# Side-chain edits at an antibody interface with a TrkA-N domain

The binder covers a largely hydrophobic helix, a neighbouring strand and nearby loops on a TrkA-N domain-containing protein from Lentzea. It is an antibody Fv, with heavy- and light-chain residues prefixed H: and L: and numbered sequentially along each chain; target residues carry no prefix. All structures and binding outcomes here come from computation rather than experiment.

Target sequence: MTDHILVIGYGDTGRCAVNAVLAAQPDARLTVLDIDLFAVVEAMANGASAILGDGRDRCALDEAAIDAADRVIVAVPDDLAAFLITRAVRPYNPDAVIVVVIREAENHALFLSSDATSVHIRHPDELT

Starting design: VH: EVTLKESGPALVKPTQTLTLTCTFSGFSISTPGVVVGWIRQPPGKALEWLANIFSNDQKAYNPSLKNRLTISKDTSKNQVVLTMTNMDPVDTATYYCARLESRGRLVWGQGTMVTVSS VL: DIQMTQSPSSLSASVGDRVTITCLASEDIYEKLAWYQQKPGKAPKLLIYAYGKLDSGVPSRFSGSGSGTDYTLTISSLQPEDFATYYCQQSLKYPMTFGGGTKVEIK

This is the structural model for those sequences.
Amino acid sequence: MTDHILVIGYGDTGRCAVNAVLAAQPDARLTVLDIDLFAVVEAMANGASAILGDGRDRCALDEAAIDAADRVIVAVPDDLAAFLITRAVRPYNPDAVIVVVIREAENHALFLSSDATSVHIRHPDELT
Amino acid sequence: EVTLKESGPALVKPTQTLTLTCTFSGFSISTPGVVVGWIRQPPGKALEWLANIFSNDQKAYNPSLKNRLTISKDTSKNQVVLTMTNMDPVDTATYYCARLESRGRLVWGQGTMVTVSS
Amino acid sequence: DIQMTQSPSSLSASVGDRVTITCLASEDIYEKLAWYQQKPGKAPKLLIYAYGKLDSGVPSRFSGSGSGTDYTLTISSLQPEDFATYYCQQSLKYPMTFGGGTKVEIK
């Protein structure tokens, strides 16, 4: 069975995550979700499926097939946005592995209530 | 070389529907990551995004205008078409089509002036 | 929608002057900002993307800076061909909104 991996946020962190997935699991179904139209264009040019939308929005999550995702990587640059996205995602997919990458270590405790599977503090090389 | 050209009526009466065609060359809308959009500029005012269409037929509309806008593509003709219903004098503007490139870069058409007047 | 507020709306300057144009976003745009130059009757031309990176062929007298919500375009020594209207644009969030423009006129 082919893994379905959703990456929310295609900035530096999201790009690294996408590149790592493509290298390690070339057969995985990879979808990028980003509110930035040019990020979506870049992700598609890099070989990912990409959806323009807000990771907090039901319609966008449905379009990204959130209910079928095996893994969700939340890689947005704003830690509050990452928390809100994580809270929005979990109700749609109780079983998904949700990995959140945050920028500020002091925000780690915020995610204890978010039902993320794991929270990683941003490190340039950590997603490979 | 990438080029885009807008075509359509120069004059539209209020309540009529505007149809604009973007004909482009140097790329195909079927190429992954290609996005073509429409932007307008009323005389002396700021530019405003209207709509865009992706190579995979995903579409985005400016929420303030979404009930009035329809965007479509015809890959075989290298065309993107914008339809805007219920035109009003405030919609008088120059209308541009553009190809969206990575990192915020746009390749613009020359623009076509549309006047909405009785 | 993210609102972009440009200032000044117009300015008069002489050839050789240093010109500074400011753009304020209504929320953090994470450096996803572009600057465009537009001459009458022409489509806008990209000058700067990613807040501070010059597009190909753009003279080095143009520079961009800023972070968060506050961004600046600087022309270090204004040339005759630089008299135009300048727009900022955020690209964080659709619809990608533009500032109201700054018209740079010859004094």

Initially, both antibody chains surround target L37 and F38 on the helix, H:Q58 hydrogen-bonds to the strand backbone at A50 and L52, and L:K32 forms a salt bridge with D36. Each mutant derives from, and is compared with, the best design so far, called the template.

## 1. H:L100Y

H:L100Y is predicted to be strongly deleterious. The original CDR-H3 leucine rests against L37 and F38, whereas the mutant cannot be placed reliably on the target. A larger, hydroxyl-bearing ring may not fit this nonpolar space, and leucine stays.

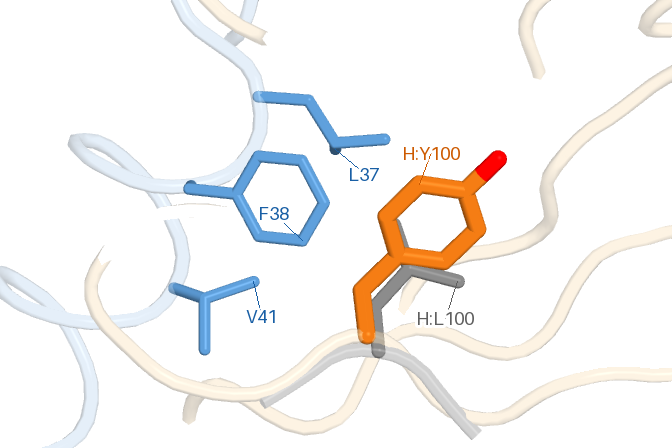
H:L100Y overlaid on the template's pose near L37, F38 and V41, with the old side chain gray, the new one orange and target residues blue. Throughout, dashed lines are the polar contacts of just the one model drawn; a bond that most other predictions lack is treated as absent in the text.

## 2. H:G104R

The H:G104R mutant is predicted to bind more tightly. Glycine at this CDR-H3 position only grazes F38; arginine lies against that ring and forms a salt bridge with D36. Its long aliphatic stem and positive tip plausibly suit a surface where an aromatic residue adjoins an acidic one. This mutant becomes the template.

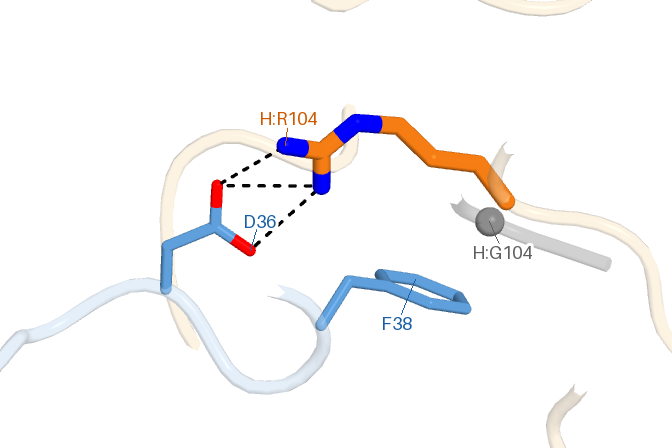
H:G104R with target D36 and F38.

## 3. H:E101G + H:S102A

Predicted binding is weaker with H:E101G + H:S102A. In CDR-H3, H:101 remains in marginal contact with F38, and H:102 has no persistent target partner before or after. These contacts do not explain the loss, and neither edit is kept.

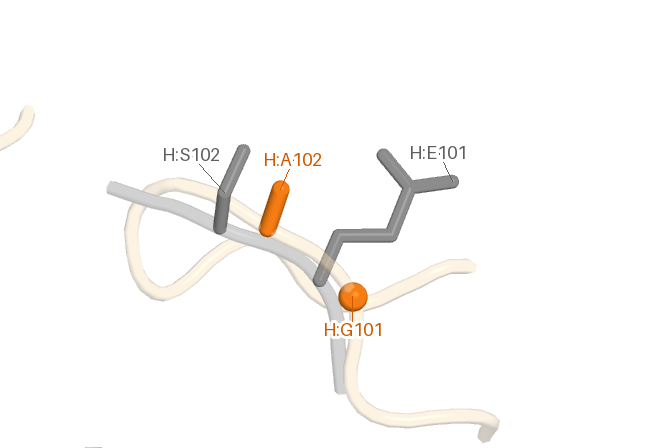
H:E101G + H:S102A, with no target residue near enough to be drawn.

## 4. H:R104W + L:Y94V

Together, H:R104W + L:Y94V are predicted to destabilize the complex greatly. In the template, the arginine engages D36 and F38 while the CDR-L3 tyrosine meets L37; the mutant has no dependable binding geometry. Tryptophan cannot form the salt bridge, and valine offers less reach, so either edit or both could be responsible. The template is unchanged.

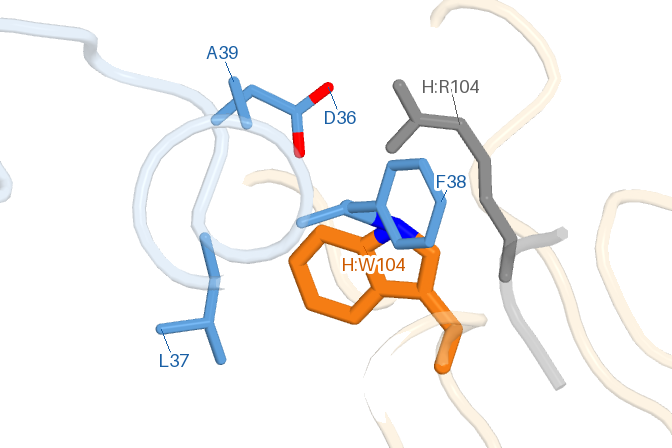
H:R104W with target D36, L37, F38 and A39.

## 5. L:S91T

With L:S91T, the antibody is predicted to bind far worse. The CDR-L3 serine sits directly against F38, and the mutant's position on the target is uncertain. Threonine adds only a methyl group, which suggests that there is little room for branching beside the ring. Serine is retained.

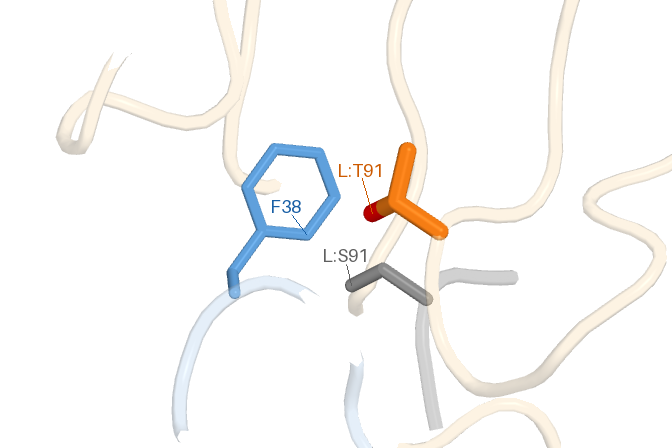
L:S91T with target F38.

## 6. H:E101G

H:E101G alone is predicted to be deleterious. Its faint contact with F38 disappears, while H:Q58 gains contact with I51. This edit could thus account for the loss in mutant 3 without H:S102A. Since the glutamate hardly engages the target, one possible explanation is that glycine loosens CDR-H3. The template keeps glutamate.

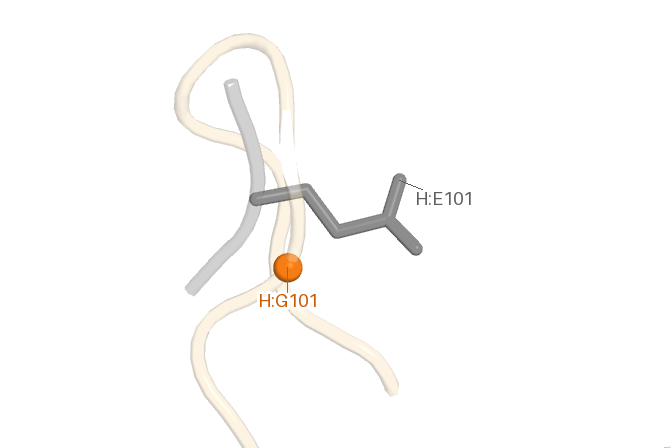
H:E101G, with no target residue close enough to appear.

## 7. L:Y30F

The L:Y30F mutant is predicted to bind more weakly. The CDR-L1 tyrosine touches D78 and hydrogen-bonds to it; phenylalanine lies against P77 and D78 without that bond. New contacts elsewhere, H:N56 with M44, H:Q58 with I51 and a backbone hydrogen bond between L:Y94 and I35, do not compensate. The hydroxyl appears useful beside the acidic D78, and tyrosine stays.

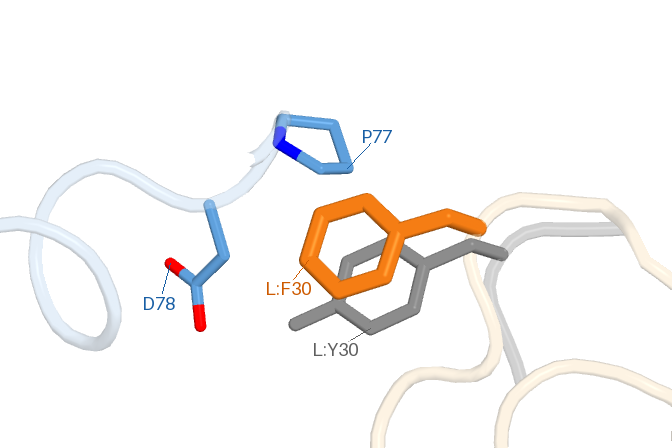
L:Y30F with target P77 and D78.

## 8. H:A60N

H:A60N is predicted to stabilize the complex. Alanine in CDR-H2 scarcely reaches target L52, whereas the longer asparagine settles against it, probably improving coverage of the strand. Elsewhere, framework residue H:W49 meets L37 as L:M96 loses that contact, and L:Y94 gains a backbone hydrogen bond with I35. L:K93 also approaches R56, a potentially repulsive pairing of positive charges. The gain may therefore reflect a net adjustment across the interface. The edit is carried forward.

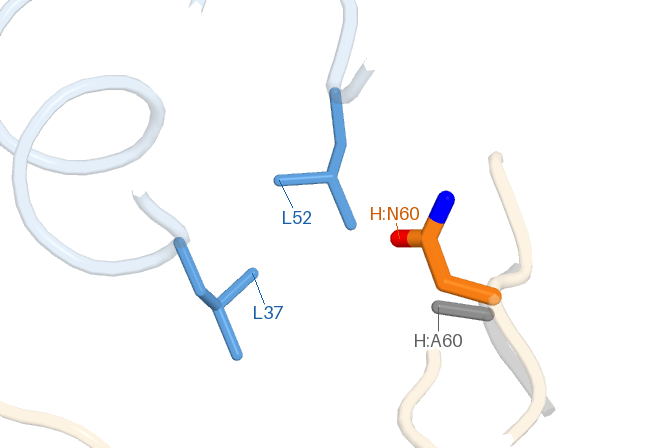
H:A60N with target L37 and L52.

## 9. H:F54P + H:S102N

Predicted binding is much weaker for H:F54P + H:S102N. The CDR-H2 phenylalanine spans L37, V40 and M44, while H:S102 makes no lasting target contact. No reliable complex emerges for the mutant. Proline is the likelier cause, since it removes the aromatic ring and constrains the backbone, but its effect is not isolated. Both edits are discarded.

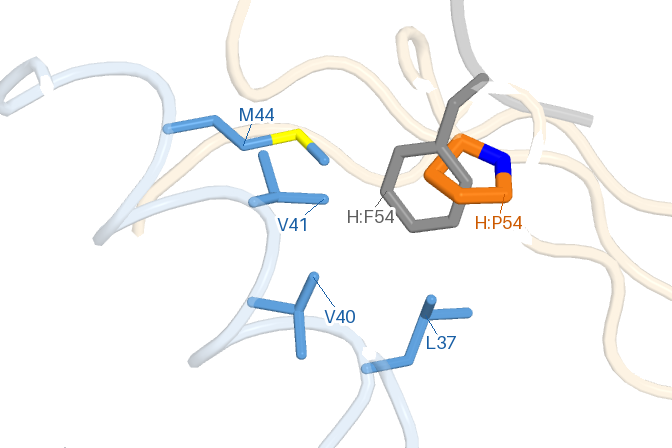
H:F54P overlaid on the template's pose, with target L37, V40, V41 and M44.

## 10. H:L100Y + L:D55Q

The pair H:L100Y + L:D55Q is predicted to be severely deleterious. The leucine again adjoins L37 and F38 in the template, whereas the CDR-L2 aspartate has no stable target partner. The mutant's binding mode is unresolved. Mutant 1 suggests that the tyrosine suffices for this loss, leaving the effect of L:D55Q unknown. The template stands.

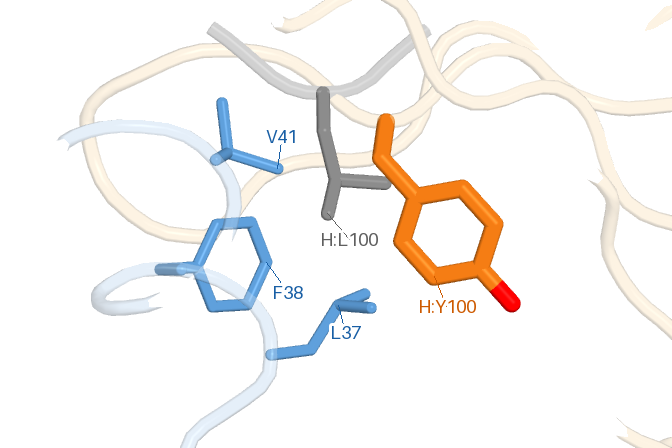
H:L100Y with target L37, F38 and V41.

## 11. H:V35A + H:F54L

The H:V35A + H:F54L mutant is predicted to bind better. In CDR-H1, alanine keeps only a trace of valine's contact with V41. In CDR-H2, leucine retains M44 but gives up L37 and V40. Meanwhile, H:N56 gains contact with M44, and L:K93 no longer sits close to R56. Smaller side chains may let the helix seat more comfortably, with less charge repulsion, although neither edit can be credited separately. Both enter the template.

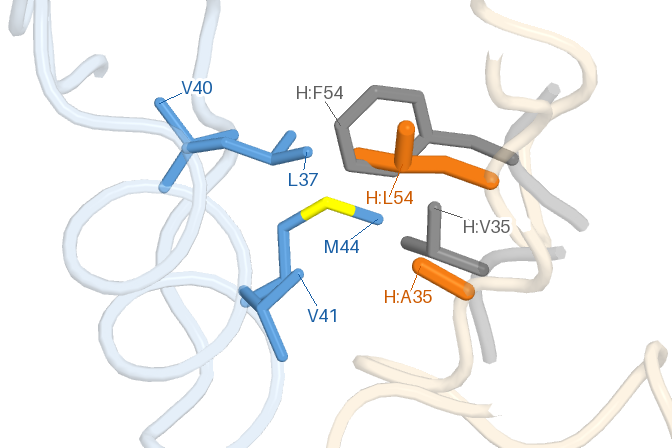
H:V35A + H:F54L with target L37, V40, V41 and M44.

## 12. L:Y94L

L:Y94L is predicted to destabilize the complex. Leucine preserves the tyrosine's contacts with target L37 and L52, and H:L54 now reaches L37, but the backbone hydrogen bond to I35 is lost. Because that bond uses main-chain atoms, the aromatic side chain may support it indirectly by positioning CDR-L3. Tyrosine is retained.

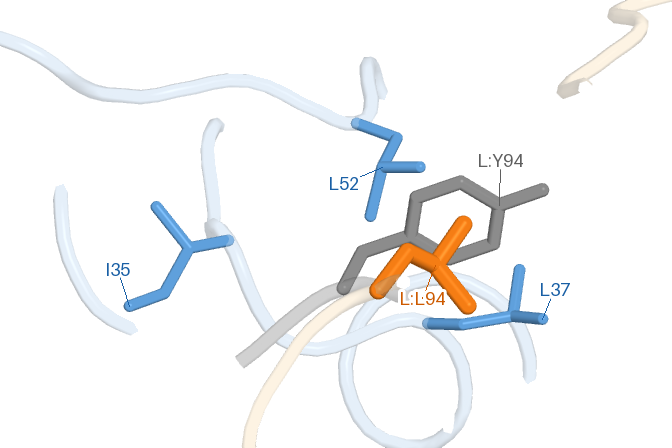
L:Y94L with target I35, L37 and L52.

## 13. H:L106E

With H:L106E, predicted binding is weaker. The CDR-H3 leucine presses against F38, which glutamate merely brushes. H:R104 also loses both its D36 salt bridge and its F38 contact, and H:L100 parts from L37. Contacts form elsewhere, H:P32 with M44, H:L54 with L37 and a hydrogen bond from H:N56 to the A50 backbone, without offsetting the loss. A carboxylate probably suits neither the nonpolar ring nor the nearby D36, and the edit is dropped.

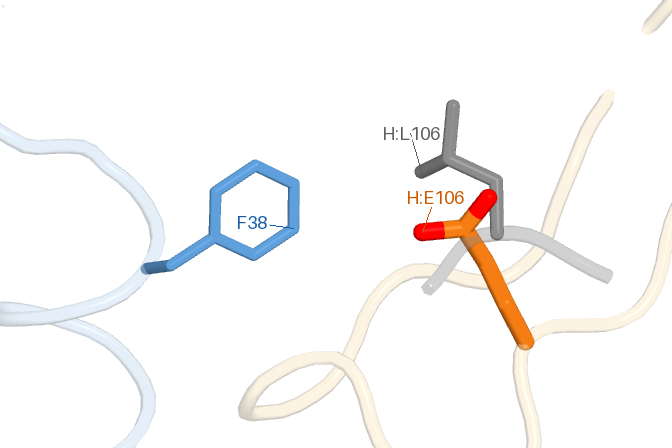
H:L106E with target F38.

## 14. H:P32A

H:P32A is predicted to be roughly neutral. Proline and alanine at this CDR-H1 position both only skim M44 and A45, consistent with a peripheral role. The template keeps proline.

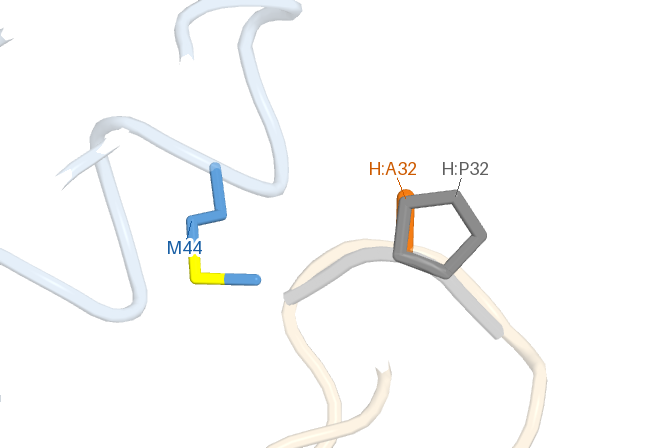
H:P32A with target M44.

## The final design and the target's preferences

The best design is mutant 11, carrying H:V35A + H:F54L + H:A60N + H:G104R with an unchanged light chain. It is predicted to bind far better than the starting design, and its interface is modelled with confidence.

Final design: VH: EVTLKESGPALVKPTQTLTLTCTFSGFSISTPGVAVGWIRQPPGKALEWLANILSNDQKNYNPSLKNRLTISKDTSKNQVVLTMTNMDPVDTATYYCARLESRRRLVWGQGTMVTVSS VL: DIQMTQSPSSLSASVGDRVTITCLASEDIYEKLAWYQQKPGKAPKLLIYAYGKLDSGVPSRFSGSGSGTDYTLTISSLQPEDFATYYCQQSLKYPMTFGGGTKVEIK

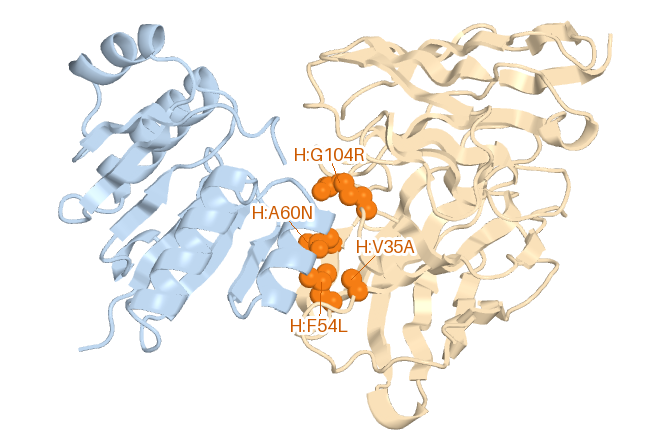
The final complex, with the target pale blue, the binder pale orange and side chains that differ from the start as orange spheres.

The predictions favor a close-fitting, largely nonpolar enclosure for target L37 and F38, with leucines at H:100 and H:106 and a small serine at L:91, supported by H:W49, H:N52 and L:M96. Beside it, they favor positive charge facing D36, supplied by H:R104 and L:K32. Tyrosine is preferred at L:94, between I35, L37 and L52, and at L:30, near P77 and D78. Along the strand, H:Q58 provides backbone hydrogen bonds and asparagine at H:60 reaches L52. Facing V41 and M44, the smaller H:A35 and H:L54 are favored as a pair.

The predictions disfavor added bulk at H:100 or L:91, negative charge at H:106, glycine at H:101 and, less certainly, proline at H:54. Overall, they favor keeping the snug fit around F38 while adding complementary contacts at its margins.